The target is an RNA binding protein from Paeniglutamicibacter gangotriensis.

Target sequence: MHHDGGMAKSESFHIQIRDESIRLGQLLKLASFAEDGFHAKQMIEDGMVTVNGEVDTRRGAQIRNGDIVRVNGESVIVETA

Starting minibinder sequence: MEEELRELVRAIREGRSEEEIEALIDRIARRAAESGEGRYAREEPEDAYQYYRFNLHRLARRLREVKDPAEQLRRLLALVQQ

Backbone model:
Amino acid sequence: MHHDGGMAKSESFHIQIRDESIRLGQLLKLASFAEDGFHAKQMIEDGMVTVNGEVDTRRGAQIRNGDIVRVNGESVIVETA
Amino acid sequence: MEEELRELVRAIREGRSEEEIEALIDRIARRAAESGEGRYAREEPEDAYQYYRFNLHRLARRLREVKDPAEQLRRLLALVQQ
């Protein structure tokens, strides 16, 4: 089935990570959700970030292959090598 | 680099195909990563390439809603040079 009828906001973006996991704070910086570590910390501690549908307030939460991180209505799927 | 970003701005504004825009993004991401400068300068080049590609793809989607081509270019420059 051709997927030309999908909504633009339903698109998922995949980010490639060299290691088997990445800390949540690092991910927000690498994916440009946060400008720096302080901004990432604020977003996470304020409960703005979900991992696999659940709010995670730990900057050091380990994000692994297949995890879905959502911020401000945008989702990214983490892929490891 | 600025010339390639101007071409991407034109491609977005002209409504070129997803394939054409993705090809431009890929080339820009590769060149930004190879420069060794910018926000991912401390990352391995292949990792930097993936992060630039990912973020350029996301930014290009958002830029479709931006009317001012100078603002489109400014945001692209901020991404690849900061």

Every structure and binding outcome here comes from prediction rather than measurement.

Does p.Tyr40Thr/p.Gln50Asn/p.Phe54Leu make the starting binder less effective? Yes, it is predicted to bind less well. The mutations shrink side chains in binder helices 3 and 4, but neither design docks reliably, so contacts cannot explain the drop.

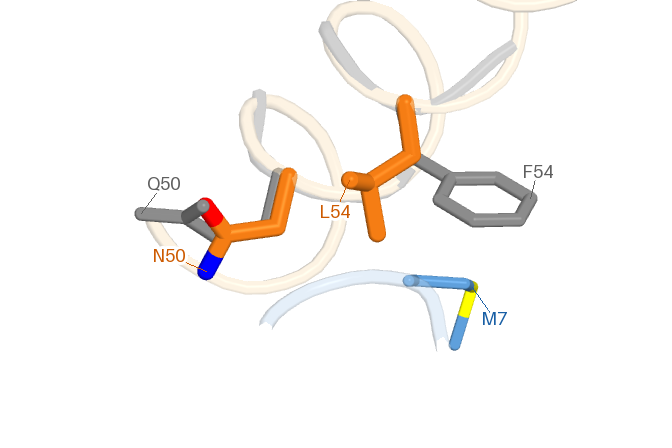
Binder p.Phe54Leu/p.Gln50Asn with target Met7, the old binder overlaid on the new pose; old side chains are gray, new ones orange and target residues blue. In every panel, a dashed line is a polar contact in that particular model; only those that persist from model to model count as bonds in the text.

How would a variant carrying p.Glu43Arg/p.Phe54Leu/p.Arg61His compare with the start? Its predicted affinity is lower. It reverses a charge in helix 3 and shortens two side chains in helix 4, again without a dependable pose to interpret.

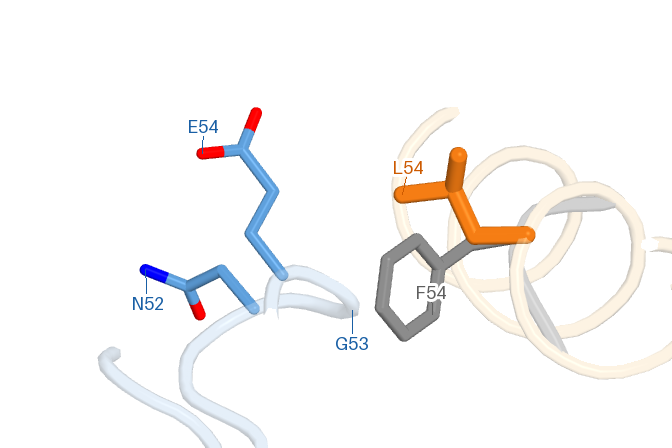
Binder p.Phe54Leu with target Asn52, Gly53 and Glu54.

Is p.Phe54Ile/p.Asn55Leu/p.Arg58Ser positive, negative or neutral for predicted affinity? Negative. Helix 4 gives up an aromatic ring, an amide and a positive charge, and the binder's placement stays uncertain.

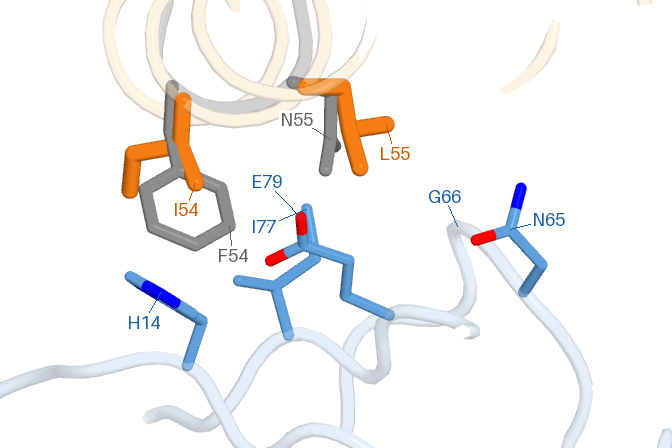
Binder p.Phe54Ile/p.Asn55Leu with target His14, Ile77 and Glu79.

Is p.Glu43Gln expected to improve, impair or maintain binding? It likely impairs it. This removes a negative charge from helix 3, with no trustworthy contacts to say why that matters. The starting design remains the current lead.

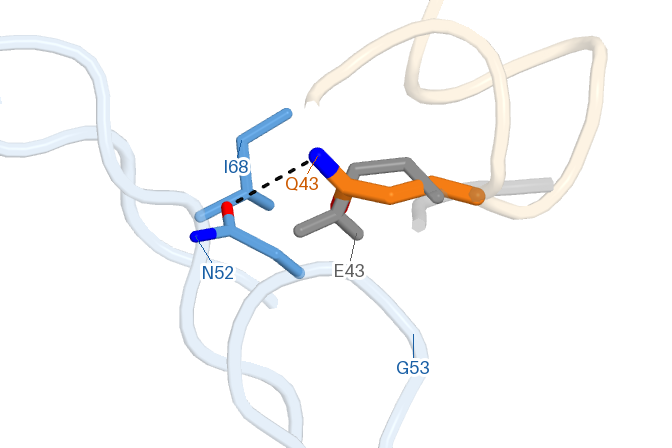
Binder p.Glu43Gln with target Asn52, Gly53 and Ile68.

Does p.His57Phe/p.Arg61His/p.Gln82Arg strengthen or weaken the modelled complex? It strengthens it, and a credible pose appears. On binder helix 4, Phe57 grazes target Phe13, while His61 rests against target Glu11 and Phe13. The binder's terminal Arg82 meets target Glu35.

Rings may suit the strand surface around Phe13, though no single mutation can take the credit, and p.Arg61His has already appeared in a weaker combination. This variant becomes the current lead.

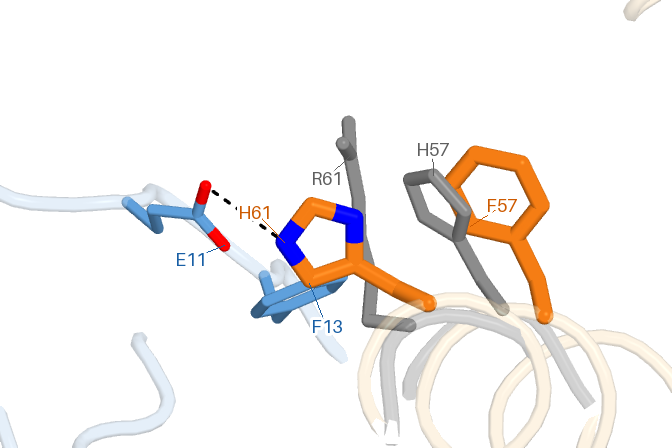
Binder p.Arg61His/p.His57Phe with target Glu11 and Phe13.

Does p.Tyr40Met/p.Phe54Gln/p.Arg58Trp make the current lead less effective? Yes, predicted binding falls sharply and the pose becomes unreliable. In the lead, binder Tyr40 touches target Leu30 and hydrogen bonds to its backbone. Binder Phe54 nestles among target Phe13, His14, Ile15, Ala31 and Val76. Binder Arg58 hydrogen bonds to target Ser32 and the Ala31 backbone, and forms a salt bridge with Glu74.

Methionine lacks the hydroxyl, glutamine is polar for that largely greasy patch, and tryptophan has no charge. Any of these could contribute.

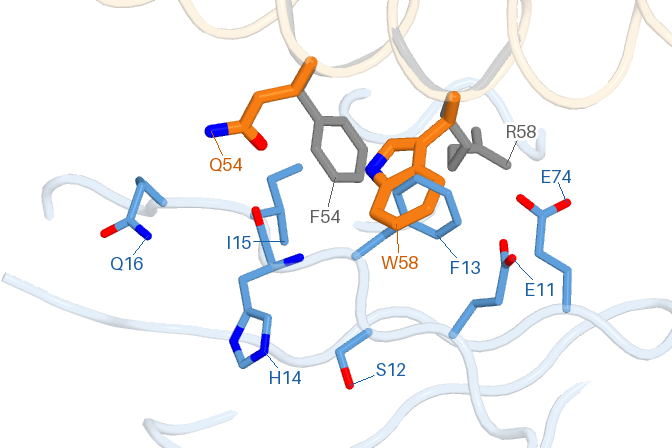
Binder p.Phe54Gln/p.Arg58Trp overlaid on the earlier pose, with target Phe13, Ile15 and Glu74.

Suppose the current lead changes only by p.Asn55Phe: how does its affinity compare? It is predicted to be lower, with no settled pose. Binder Asn55, on helix 4, touches target Ala31 and hydrogen bonds to Ser32 and the Leu30 backbone. A phenyl ring cannot make those bonds and may crowd the site.

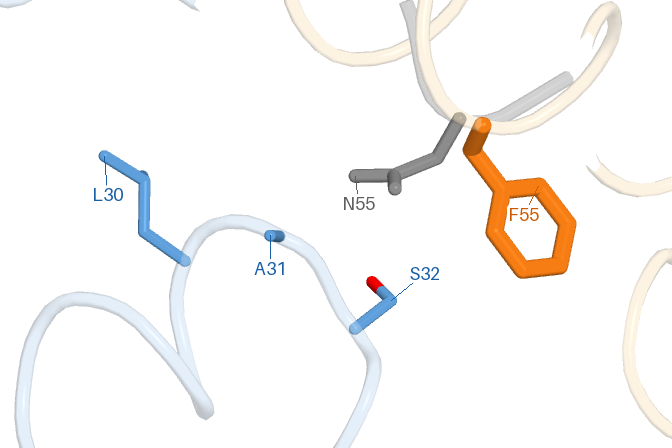
Binder p.Asn55Phe with target Leu30, Ala31 and Ser32.

Would p.Glu37Met count as positive, negative or neutral? Negative for predicted affinity, and the docking becomes uncertain. Binder Glu37 sits in a loop without lasting target contact, so the interface offers no explanation.

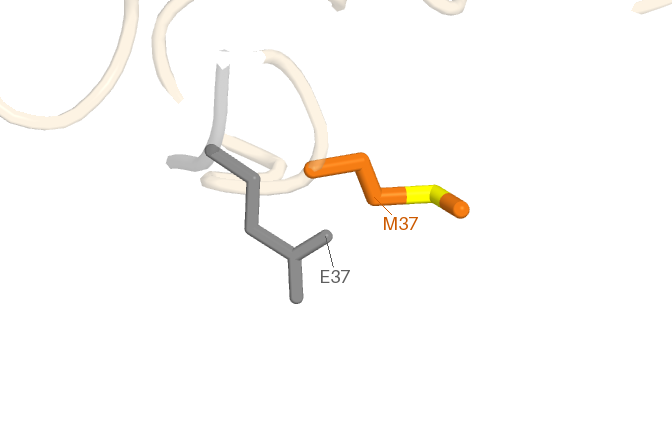
Binder p.Glu37Met, with no target residue near enough to draw.

Should p.Glu46Pro improve, impair or maintain binding? The predicted improvement is large. Glu46, in the binder loop before helix 4, has no stable target contact. Pro46 lies against target Arg18 and hydrogen bonds to it through the binder backbone. Proline restricts backbone motion, so it may hold the loop in a suitable shape.

The pose shifts too. Binder Glu44 gains a salt bridge with target Lys29, and binder Gln50 settles against target Ile17 and Arg18. In exchange, binder Tyr40 loses its hydrogen bond to target Leu30, Asn55 its contact with Ala31, and Arg58 its bond to Ser32. This variant is now the current lead.

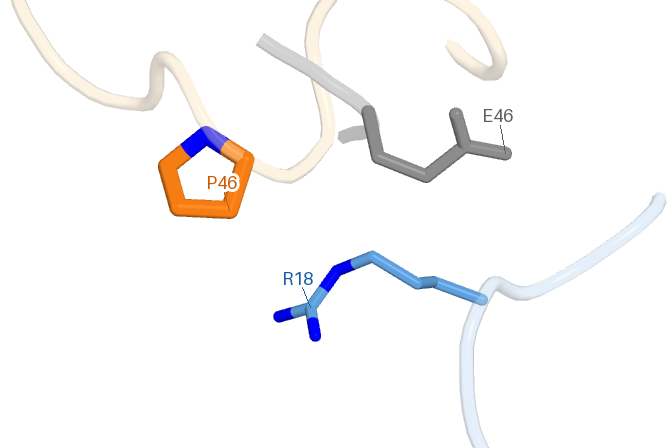
Binder p.Glu46Pro with target Arg18, the old binder overlaid on the new pose.

Does p.Arg39Glu/p.Tyr51Phe/p.Arg62Lys strengthen or weaken the complex? Neither, by prediction, so the lead stays. Binder Arg39 only brushes target Glu35 and Asp36, and Glu39 makes no lasting contact. Binder Phe51 leans on target Leu30 as tyrosine does, suggesting the hydroxyl is dispensable. Binder Lys62 merely skims target Glu74, giving up Arg62's salt bridges to Glu11 and Glu74. Those bridges may matter little, unless the other mutations compensate.

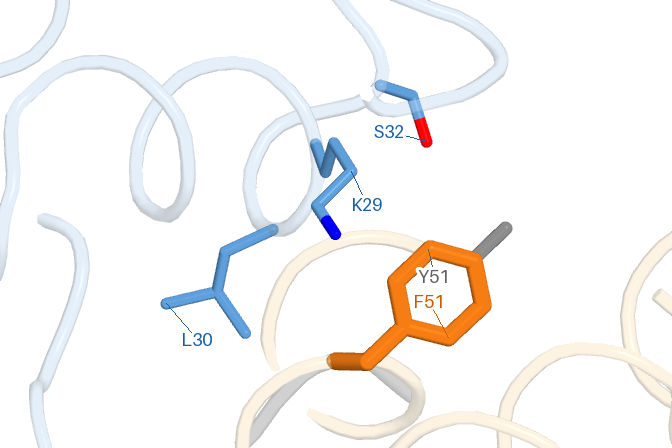
Binder p.Tyr51Phe with target Lys29, Leu30 and Ser32.

Does p.Phe54Leu alone make the binder less effective? Yes, far less in the prediction, and no reliable pose survives. Leucine is still hydrophobic, but it is smaller and lacks a flat ring. The patch formed by target Phe13, His14, Ile15, Ala31 and Val76 appears to need phenylalanine's size and shape.

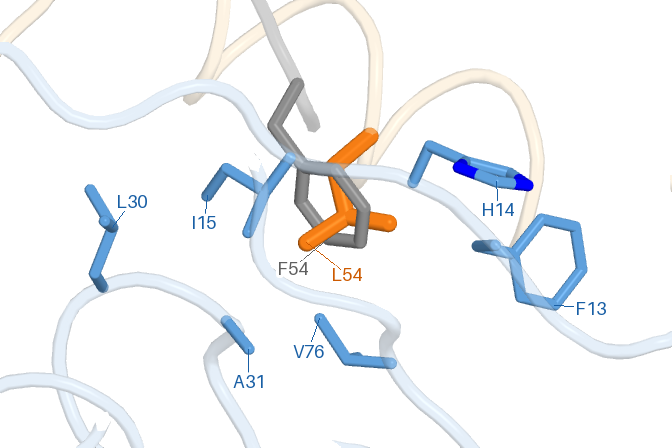
Binder p.Phe54Leu with target Phe13, Ile15, Ala31 and Val76.

How would p.Tyr51Phe/p.Phe54His/p.Phe57Leu compare with the current lead? Its predicted affinity is much lower and its placement uncertain. The original binder residues cover target Leu30, the hydrophobic patch and Phe13, respectively. Phe51 was tolerated in another combination, so suspicion falls on the smaller, more polar ring at 54 and the missing ring at 57.

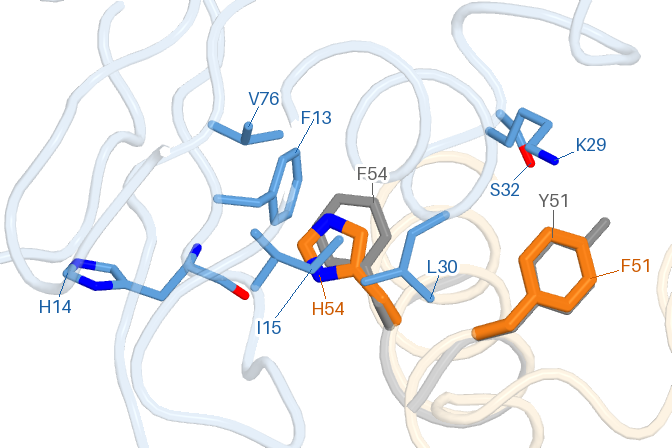
Binder p.Phe54His/p.Tyr51Phe overlaid on the earlier pose, with target Phe13, Ile15 and Leu30.

Is p.Glu44Leu positive, negative or neutral for predicted affinity? Strongly negative, leaving no dependable pose. Binder Glu44 reaches from its loop to pair with Lys29 on a target helix. Leucine cannot form that salt bridge, which suggests the charge pair helps anchor the loop.

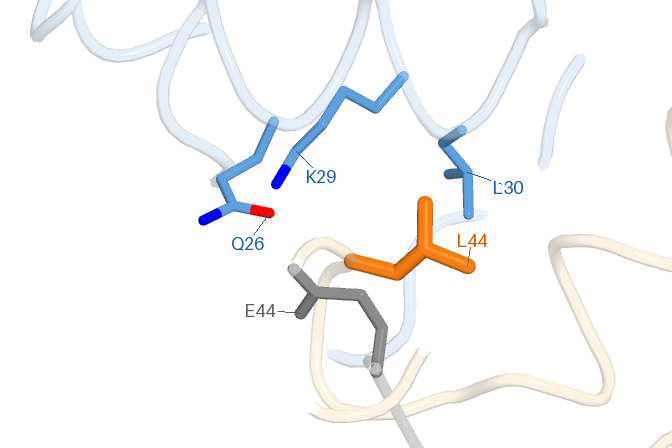
Binder p.Glu44Leu overlaid on the earlier pose, with target Gln26, Lys29 and Leu30.

Is p.Arg53Tyr/p.Phe54Asn/p.Asn55Asp expected to improve, impair or maintain binding? It likely impairs it severely, and the docking is again unresolved. Binder Arg53 has only a glancing contact with target Gln16, so its neighbours are likelier causes. Asn54 is small and polar for the hydrophobic patch, while Asp55 cannot donate Asn55's hydrogen bond to the target Leu30 backbone.

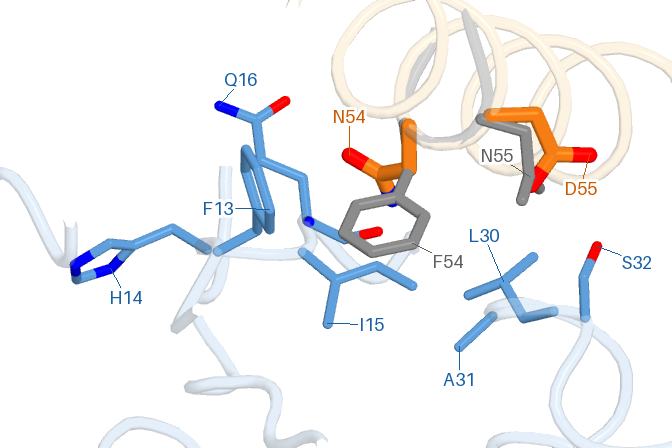
Binder p.Phe54Asn/p.Asn55Asp overlaid on the earlier pose, with target Phe13, Leu30 and Ser32.

Does p.Phe57Leu by itself strengthen or weaken the modelled complex? It weakens it, though the binder still docks. Binder Phe57 sits against target Phe13, which leucine scarcely reaches, and binder Arg62 loses its salt bridge to target Glu11. Since the Lys62 variant tolerated losing that bridge, reduced ring contact is the likelier reason.

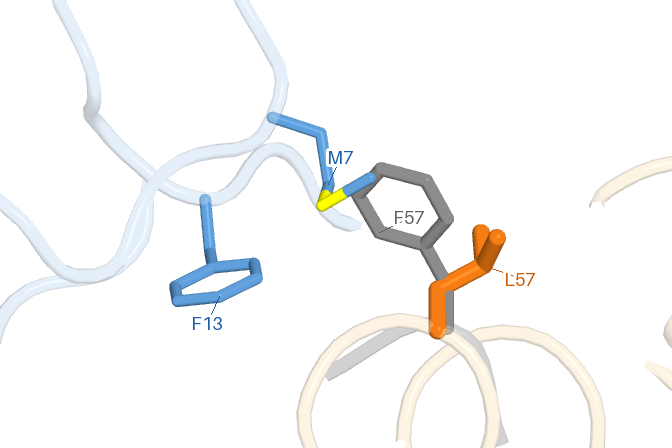
Binder p.Phe57Leu with target Met7 and Phe13.

Does p.Pro46Asn/p.Asp47Trp/p.Arg62Ala make the binder less effective? Yes, predicted binding drops. Binder Asn46 keeps the backbone hydrogen bond to target Arg18 but loses proline's snug contact. Binder Trp47 trades aspartate's salt bridge with Arg18 for contact with target Ile17, Arg18, Ile22 and Leu30. Binder Ala62 abandons target Glu11 and Glu74. The added hydrophobic surface apparently fails to repay these combined losses.

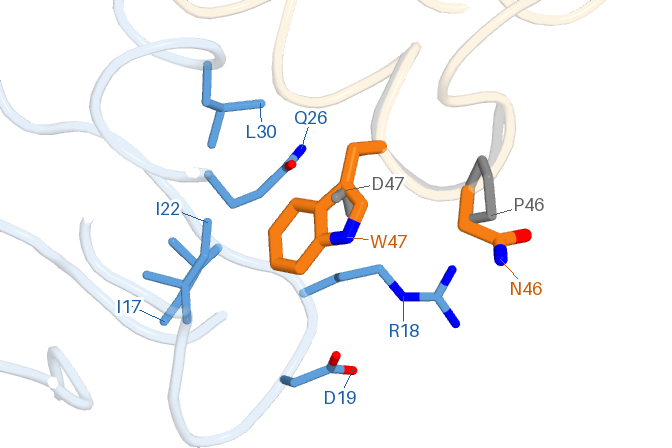
Binder p.Asp47Trp/p.Pro46Asn with target Ile17, Arg18, Ile22 and Leu30.

How would p.Tyr40His/p.Asp47Asn/p.Phe54Glu compare with the current lead? Its predicted affinity is far lower, with no credible pose. Binder His40 offers a smaller ring where tyrosine rests on target Lys29 and Leu30, and Asn47 lacks the charge to pair with target Arg18. Glu54 puts a charge where phenylalanine meets the hydrophobic patch, plausibly the costliest change, although it is not tested alone.

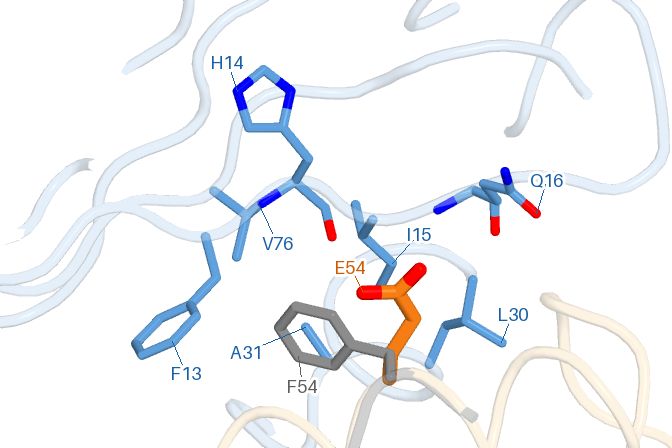
Binder p.Phe54Glu overlaid on the earlier pose, with target Phe13, Ile15, Ala31 and Val76.

The best design overall carries p.Glu46Pro/p.His57Phe/p.Arg61His/p.Gln82Arg. It is predicted to bind far better than the start, with a confidently modelled interface.

Final sequence: MEEELRELVRAIREGRSEEEIEALIDRIARRAAESGEGRYAREEPPDAYQYYRFNLFRLAHRLREVKDPAEQLRRLLALVQR

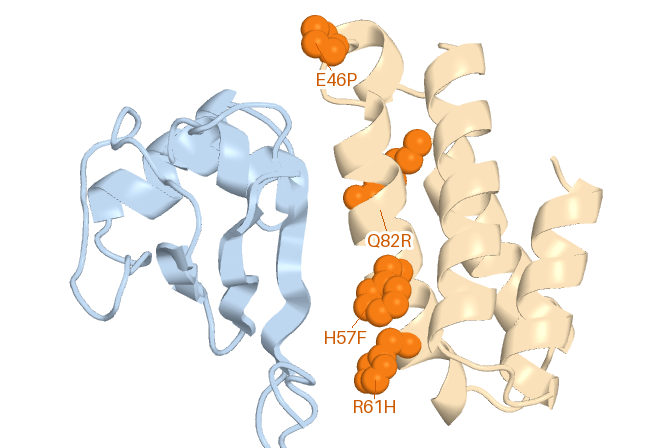
The whole final complex, with the target pale blue, the binder pale orange and side chains that differ from the start as orange spheres.

Against this target, the predictions favor phenylalanine at binder position 54, set among target Phe13, His14, Ile15, Ala31 and Val76. Further along helix 4, they favor an aromatic ring at 57 against target Phe13, which binder His61 and Arg58 also touch. Binder Asn55 supplies a compact amide for target Ser32 and the Leu30 backbone. Arg58 pairs with target Glu74, though its contribution is never isolated.

In the preceding binder loop, the predictions favor an acid at 44 for target Lys29 and proline at 46 against target Arg18, with Asp47 providing a complementary charge nearby. Binder Tyr40 and Tyr51 cover target Leu30, and positions 39, 51 and 62 show some tolerance for change. The changes to avoid, by these predictions, are a smaller or polar residue at 54, leucine at 44 or 57, and a bulky ring at 55.